Q: The target is a malectin-like domain-containing protein from Pooideae: MRNQCASRTMAPRWWLLILCLAGNELHGRAQLDSRGFINIDCGLQGEESYVNDETKLVYVSDAGFTNSGTPYNISAENYRPWRSRNVRSLRSFPDGVRNCYTLGSLVSGLKYLFRATFLYGNYDGLNKRPATFDLYIGVNFWMVVNMSWWGLDQDNTATVEAIIVVPRDLVQVCLVNTGGGTPFISGLELRPLKMSLYPQAMVP

The starting nanobody, numbered sequentially like the target, is: EVQLVESGGGLVQAGESLRLSCAASGSIANFLLLGWYRQPPGKQREGVAAISRVGRTNYAESVKGRFAISKANAKNTVYLQMNSLRPEDTAVYYCKVALSEGLYWGQGTQVTVSS

Folding the sequences together gives this model.
Amino acid sequence: MRNQCASRTMAPRWWLLILCLAGNELHGRAQLDSRGFINIDCGLQGEESYVNDETKLVYVSDAGFTNSGTPYNISAENYRPWRSRNVRSLRSFPDGVRNCYTLGSLVSGLKYLFRATFLYGNYDGLNKRPATFDLYIGVNFWMVVNMSWWGLDQDNTATVEAIIVVPRDLVQVCLVNTGGGTPFISGLELRPLKMSLYPQAMVP
Amino acid sequence: EVQLVESGGGLVQAGESLRLSCAASGSIANFLLLGWYRQPPGKQREGVAAISRVGRTNYAESVKGRFAISKANAKNTVYLQMNSLRPEDTAVYYCKVALSEGLYWGQGTQVTVSS
């Protein structure tokens, strides 16, 4: 069994995967702690960080997490005001077979929710369906990114998630070019699952 | 909430060195970005140096080779070693910590380099 959690559905923009419990907690009692979250705006240019207006979470450029690929913005014609800022830019990997984000200072043995977000937005001006490529978390195959199968066009986003116990304090999330087009990524987020071993549904 | 306090600024002669320290009141182990910025007199704040979680560093071209950023996680502290100082390095220096829950800035420390 490769990875436990993946979503291939497109719109609506957020789907609450079975492995990702949301909205059922009593907010005044189970305080949300965003400490340890890693929120990367892939291909962000012109600044190194910002506060997301909707979530109030800090997003940072990917400059400290990868040393390959080329940043782009989606084309102006594909800009939509209802879309989150963190999908307006992306990093494209036209060269090399395997290109990785390196995420350090993780807590060994802790579960992390990994989220990757993709928006083609005609960034290369080719008006073609996006590519097919593989995602890995470390040595573990995560999934095939196939933008045609997800029904994605220039206006849709795709978000995929997995929950992985990290065995060390560092992990790589890698895009592997399988010959089906140029890999790219718009966002990469990690969420430590620091809560007790007890399920959240057990909260009185 | 993290509170940042810079120290180590002062008046020095051109060619001398200074080491700035930035002590955090809360843990910064989960940082997304640690950096140093400066605001020269009459100018906008500009980036000087940044360090990532895996130790990858980035520098402004004007300081590359002269300045070095480092962190001591056990001491919850960020440093900026500034060598071969020039009058144009005169500025208020600020440290910045980006955590998922917020952006935090220190109050700044003055560095003045006289010829």
């Amino acid at each position: 069994m490769r990875n436990q959690c993946a979503s291939r559905t497109m719109a609506p923009r957020w789907w609450l995967l079975i492995l990702c419990l949301a909205g059922n907690e009593l907010h005044g009692r189970a305080q949300l702690d965003s400490r340890g979250f890693i929120n990367i705006d892939c291909g962000l240019q012109g600044e190194e960080s910002y506060v997301n207006d909707e979530t109030k979470l800090v997003y940072v450029s990917d400059a400290g997490f990868t040393n390959s690929g080329t940043p782009y913005n989606i084309s102006a014609e594909n800009y939509r005001p209802w879309r989150s800022r963190n999908v307006r830019s992306l990093r494209s990997f036209p060269d090399g077979v395997r290109n990785c984000y390196t995420l350090g200072s993780l807590v060994s043995g802790l579960k992390y929710l990994f989220r990757a977000t993709f928006l083609y937005g005609n960034y290369d001006g080719l008006n073609k369906r996006p590519a097919t490529f593989d995602l890995y978390i470390g040595v573990n195959f995560w999934m095939v990114v196939n933008m045609s199968w997800w029904g994605l066009d220039q206006d849709n986003t795709a978000t995929v998630e997995a929950i992985i116990v990290v065995p060390r304090d560092l992990v790589q999330v890698c895009l592997v070019n399988t010959g089906g087009g140029t890999p790219f990524i718009s966002g990469l987020e990690l969420r430590p699952l620091k809560m007790s071993l007890y399920p959240q549904a057990m909260v009185p | 909430e993290v509170q940042l306090v810079e120290s180590g600024g002062g008046l020095v002669q051109a060619g001398e060195s200074l080491r700035l320290s930035c002590a955090a009141s809360g843990s910064i182990a989960n940082f997304l970005l640690l950096g140093w910025y400066r605001q020269p007199p009459g100018k906008q704040r500009e980036g000087v140096a940044a360090i990532s979680r895996v130790g990858r560093t980035n520098y402004a071209e004007s300081v590359k080779g002269r300045f070095a950023i480092s962190k001591a996680n056990a001491k919850n502290t960020v440093y900026l070693q500034m060598n071969s100082l020039r009058p144009e390095d005169t500025a208020v220096y600020y440290c910045k910590v980006a955590l998922s829950e917020g952006l935090y800035w220190g109050q700044g420390t003055q560095v003045t380099v006289s010829s």

A: All structures and outcomes here are computed predictions, with no experiment behind them.

Q: What does the binder swap Asn30Phe, in CDR1, do?

A: The modelled interaction gets much stronger. Asn30 lies against target Gly36; phenylalanine keeps that contact and reaches Val107, probably burying more nonpolar surface. Binder Ser100 also gains contact with target Ser34. This becomes the template, the design that subsequent swaps build on and are compared with.

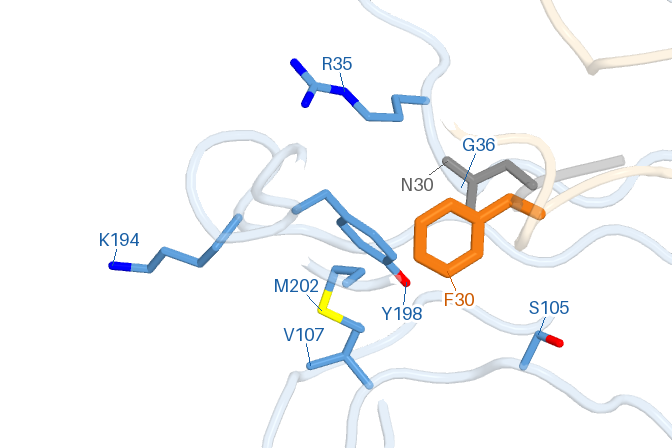
Asn30Phe beside target Gly36 and Val107, with the old side chain gray, the new orange and target residues blue. Each close-up shows one of several predicted models, with close polar atoms joined by dashes; the text goes by what most predictions agree on, which may be fewer bonds.

Q: And Arg56Lys, in CDR2?

A: Predicted strength is about level, so the template stays. Arginine hydrogen-bonds to the target's Gly64 backbone and touches Thr66. Lysine touches Gly64 and bonds to Asn67 and the Ala63 and Thr66 backbones, apparently an even trade.

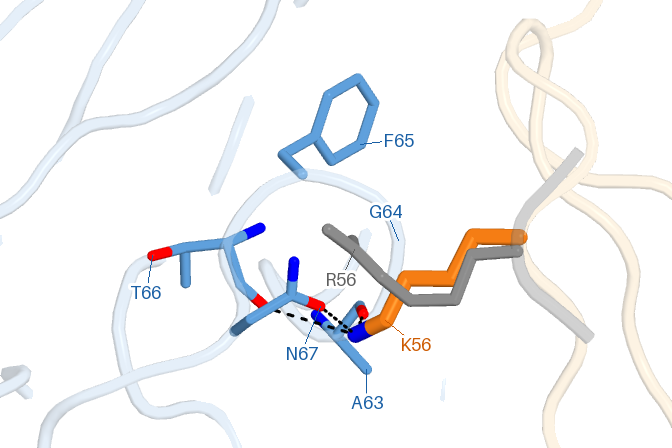
Arg56Lys near target Ala63 through Asn67.

Q: What about Leu32Trp/Ser100Met, in CDR1 and CDR3?

A: The modelled interaction weakens sharply, leaving no reliable placement. Leu32 sits against target Ile38, Val58 and Val60. Ser100 touches target Ser34 and Phe37, hydrogen-bonds to Asn39 and pairs backbones with Val58. Either larger replacement could crowd this region.

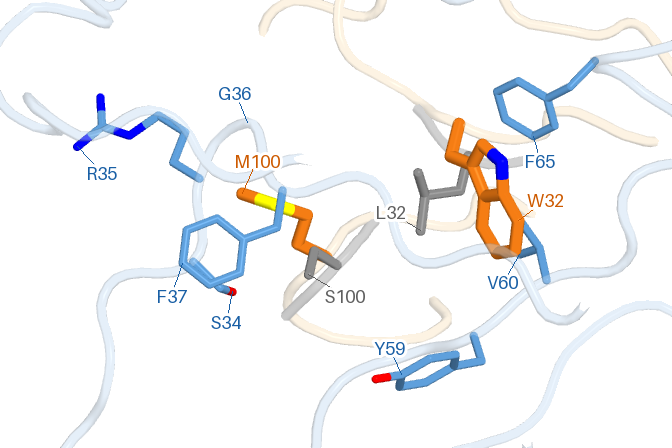
Leu32Trp/Ser100Met overlaid on the template's pose, near target Phe37 and Val60.

Q: How does Phe30Gly/Arg56Ser fare?

A: It gives a far weaker modelled interaction and an uncertain structure. Glycine removes the ring that meets target Gly36 and Val107, while serine may be too short to reach Gly64. Their effects cannot be separated.

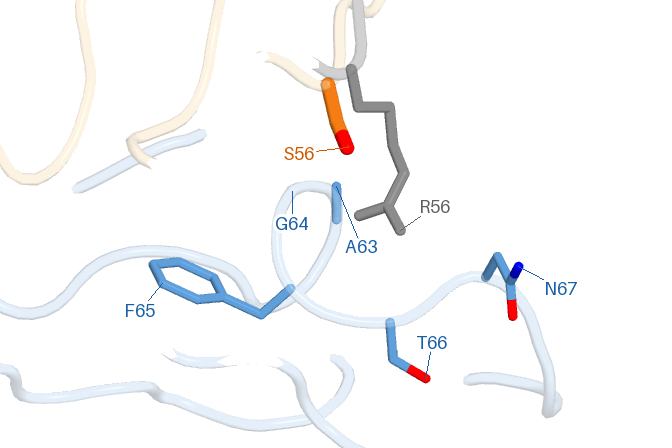
Arg56Ser beside target Gly64 and Thr66.

Q: Suppose the step is Arg53Trp/Leu103Tyr, in CDR2 and CDR3?

A: Predicted binding is much weaker, with no dependable pose. Arg53 contacts target Ile38, Gly104 and Ser105, bonding to the Gly104 backbone, and Leu103 meets target Val51 and Val58. Rigid rings may fit poorly at either site.

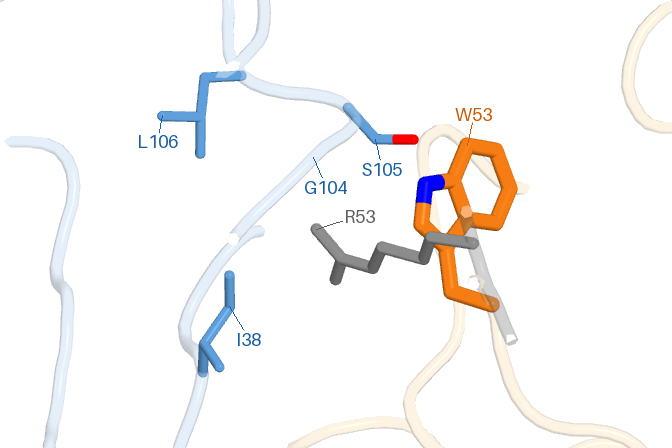
Arg53Trp near target Ile38, Gly104 and Ser105.

Q: What happens with Arg56Tyr?

A: The modelled interaction gets weaker. Tyrosine lies along target Gly64, Phe65 and Thr66 but loses arginine's hydrogen bond to Gly64. Although binder Ser100 gains a bond to the target's Ser34 backbone, position 56 seems to prefer a flexible, positively charged donor.

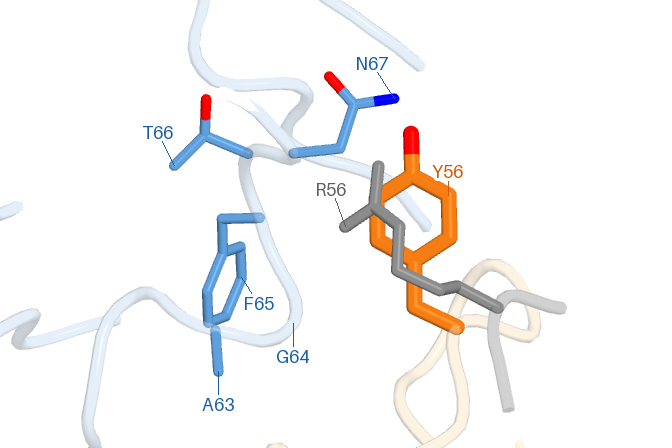
Arg56Tyr alongside target Gly64, Phe65 and Thr66.

Q: And Lys96Tyr, in CDR3?

A: This greatly weakens the modelled interaction. Lys96 hydrogen-bonds to target Ser49, and a ring may not reproduce that geometry in this template, though the variant's placement is too uncertain to tell.

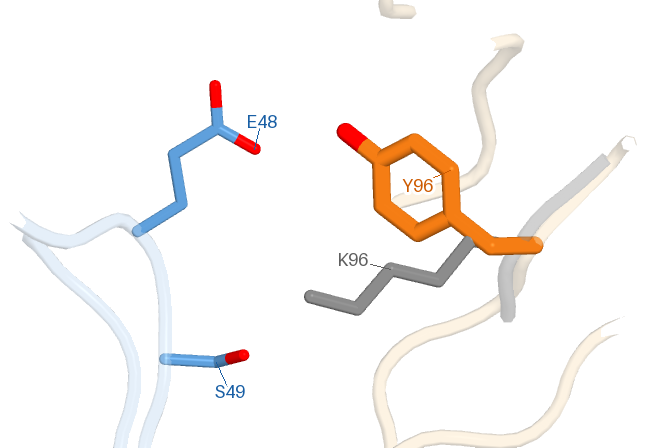
Lys96Tyr overlaid on the template's pose, near target Glu48 and Ser49.

Q: What of Ser27Lys/Gly102Asn/Leu103Phe, across CDR1 and CDR3?

A: Much weaker binding is predicted, without a trustworthy structure. Ser27 has no consistent contact, and Gly102 only grazes target Val58. Losing glycine's flexibility could matter, as could putting a ring where Leu103 meets target Val51 and Val58.

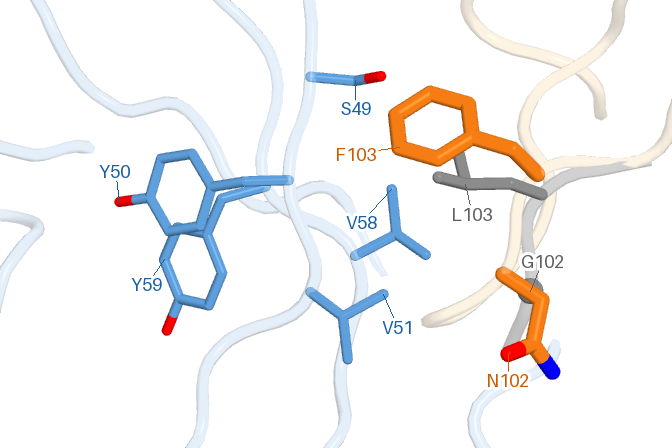
Gly102Asn/Leu103Phe overlaid on the template's pose, near target Val51 and Val58.

Q: How about Lys96Pro?

A: The modelled interaction becomes far weaker, and no clear pose emerges. Proline cannot donate lysine's hydrogen bond to target Ser49 and may also distort the base of CDR3.

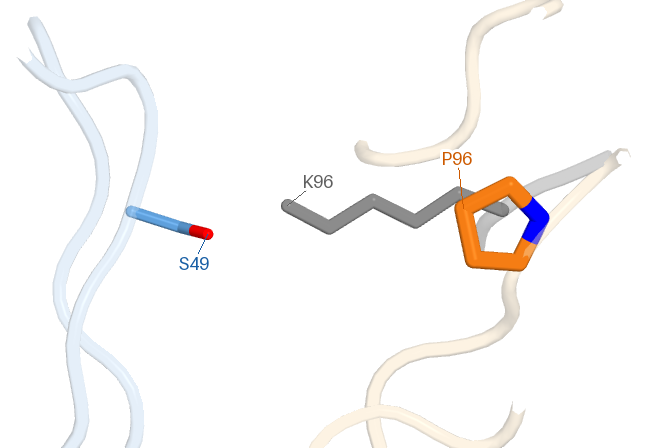
Lys96Pro overlaid on the template's pose, near target Ser49.

Q: What does Ser27Leu/Leu32Phe/Ser100Thr do?

A: It leaves the modelled interaction much weaker and the new contacts unresolved. Phenylalanine may overfill Leu32's place at target Ile38, Val58 and Val60, or threonine's branch may disturb the backbone pairing with Val58. Ser27Leu could contribute too.

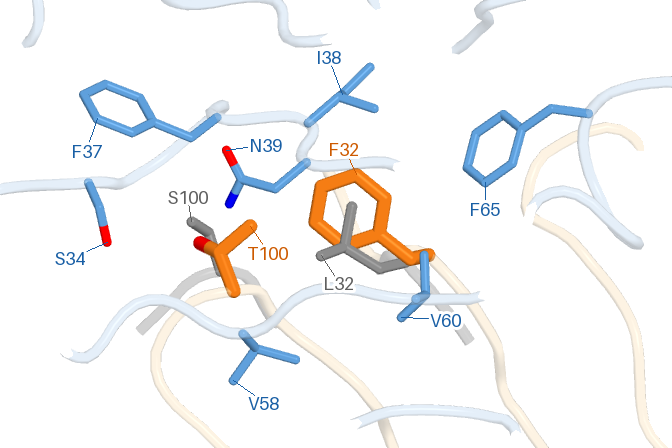
Leu32Phe/Ser100Thr overlaid on the template's pose, near target Ile38, Asn39 and Val58.

Q: And Leu32Tyr/Leu99Ala/Ser100Met?

A: Predicted binding weakens greatly, with no settled placement. Leu99, in CDR3, only brushes target Val58. Like the other steps enlarging binder positions 32 and 100 together, this suggests crowding without showing which swap is responsible.

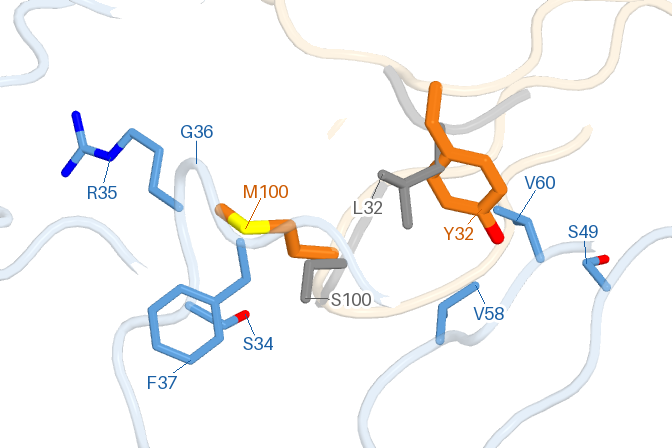
Leu32Tyr/Ser100Met overlaid on the template's pose, near target Phe37, Val58 and Val60.

Q: What comes of Arg53Met/Leu103Glu?

A: The modelled interaction gets stronger, and both swaps enter the template. Met53 keeps target Ile38 and Gly104, trading Ser105 and a hydrogen bond for nonpolar Phe65. Glu103 retains target Val51 and Val58, adds Tyr50 and hydrogen-bonds to Ser49, so its carbon stem and polar tip both seem useful. Binder Val54 also gains target Thr102 and Leu103. Neither swap can take sole credit.

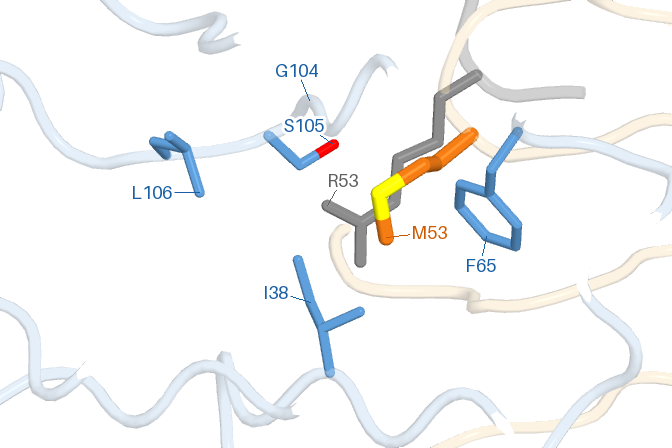
Arg53Met among target Ile38, Phe65 and Gly104.

Q: What about Asn58Gly/Lys96Arg, in CDR2 and CDR3?

A: A far weaker modelled interaction results, with the pose in doubt. Asn58 only skims target Ala63 and Gly64. Glycine may loosen CDR2, or arginine, despite keeping lysine's charge, may fit poorly beside target Ser49.

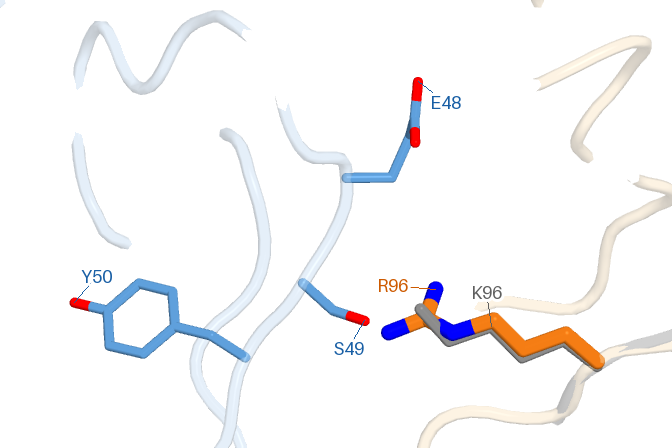
Lys96Arg overlaid on the template's pose, near target Glu48, Ser49 and Tyr50.

Q: And Leu99Met/Ser100Gly?

A: The modelled interaction is much weaker. Met99, like leucine, hardly reaches target Val58. Gly100 keeps the backbone bond to Val58 but loses target Ser34, Phe37 and Asn39, which suggests that serine's side chain matters, although the swap is not isolated.

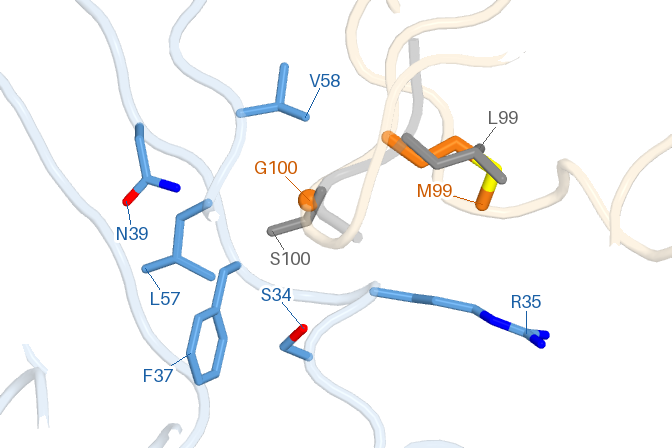
Leu99Met/Ser100Gly near target Phe37, Asn39 and Val58.

Q: How does Ser52Thr, in CDR2, fare?

A: Predicted binding gets weaker. Both residues touch target Gly64 and hydrogen-bond to its backbone, and threonine adds Phe65. The contacts do not explain the loss.

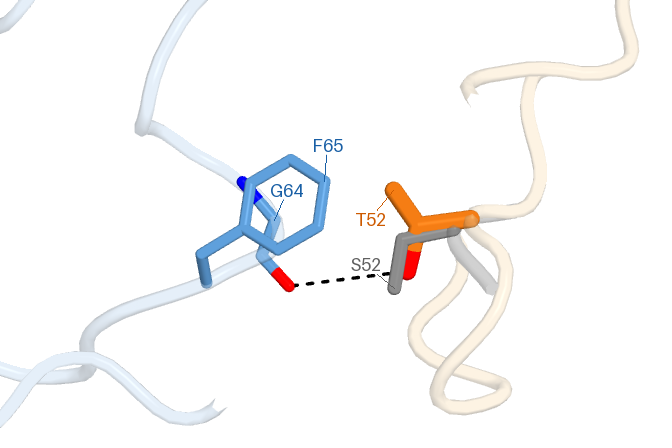
Ser52Thr beside target Gly64 and Phe65.

Q: What follows from Arg56Lys/Asn58Leu/Glu101Ser?

A: Together they strengthen the modelled interaction and join the template. Arg56 by now bonds to the target's Ala63 and Thr66 backbones; lysine keeps both and turns a contact with Asn67 into a hydrogen bond. Leu58 rests on target Ala63, which asparagine scarcely reaches, while CDR3 position 101 keeps its backbone bond to target Ser34. Binder Phe30 and Ser52 gain target Met195 and Phe65, respectively. Since Arg56Lys alone is neutral in an earlier template, the benefit may lie in the other swaps or the combination.

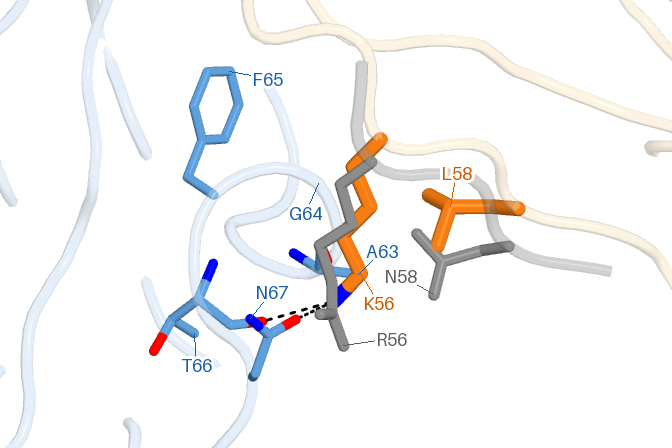
Arg56Lys/Asn58Leu along target Ala63 through Asn67.

Q: And Leu33Ser/Ser100Leu?

A: The modelled interaction weakens steeply, and the binder cannot be placed reliably. Shrinking Leu33, in CDR1, may cost its contact with target Glu48, while Leu100 lacks serine's hydroxyl and adds bulk near target Phe37 and Asn39.

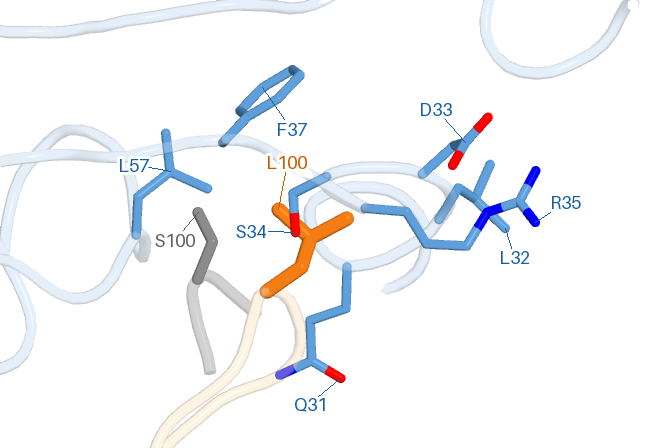
Ser100Leu overlaid on the template's pose, near target Ser34 and Phe37.

Q: What does Phe30Trp/Leu58Arg/Lys96Tyr do?

A: It makes the modelled interaction weaker. Trp30 keeps target Arg35 and Gly36 but loses Val107, Met195 and Val203. Arg58 retains target Ala63 and adds a salt bridge to Glu48, and here Tyr96 preserves the bond to target Ser49. Binder framework residue Tyr37 loses its bond to Glu48, while Ser52 and Ser100 lose target Phe65 and Phe37, respectively. These losses plausibly outweigh the salt bridge.

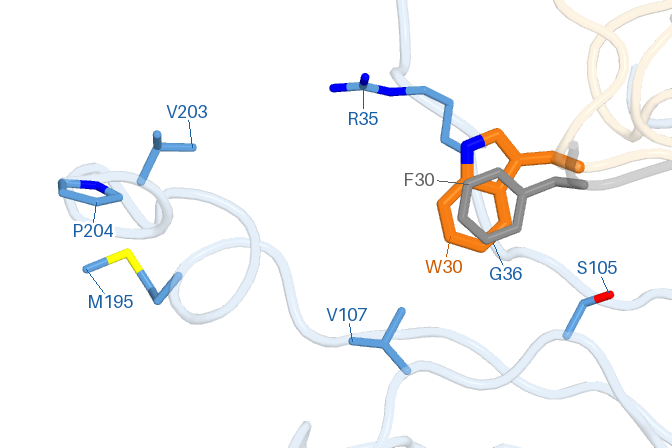
Phe30Trp near target Gly36, Val107, Met195 and Val203.

Q: Which design is best overall?

A: The one carrying Asn30Phe/Arg53Met/Arg56Lys/Asn58Leu/Glu101Ser/Leu103Glu, with a far stronger modelled interaction than the start and a confidently predicted interface: EVQLVESGGGLVQAGESLRLSCAASGSIAFFLLLGWYRQPPGKQREGVAAISMVGKTLYAESVKGRFAISKANAKNTVYLQMNSLRPEDTAVYYCKVALSSGEYWGQGTQVTVSS

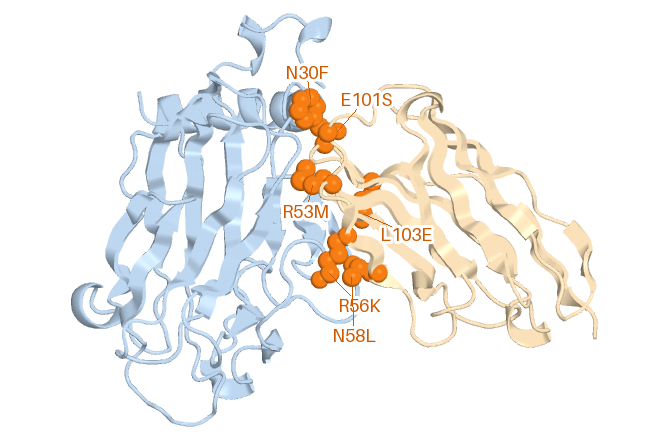
The final complex, with the target pale blue, the binder pale orange and changed side chains as orange spheres.

Q: What does this target want from a binder?

A: The predictions favor nonpolar side chains on the target's nonpolar patches: Phe30 against Val107, Met195 and Val203, Leu32 against Ile38 and Val60, Met53 against Ile38 and Phe65, and Leu58 against Ala63. Only Phe30's benefit is isolated by a single swap.

They also favor hydrogen bonds around those patches: binder Ser52 and a long, positive residue at 56 with the target's Ala63 to Asn67 loop, Lys96 and Glu103 with target Ser49, Tyr37 with target Glu48, and a small, polar Ser100 with target Asn39 and Val58.

They disfavor threonine at binder position 52, tyrosine at 56 and replacing Lys96. Rings at 32 or 103, glycine or tryptophan at 30, and replacements of Ser100 also look best avoided, though that evidence comes only from combined swaps.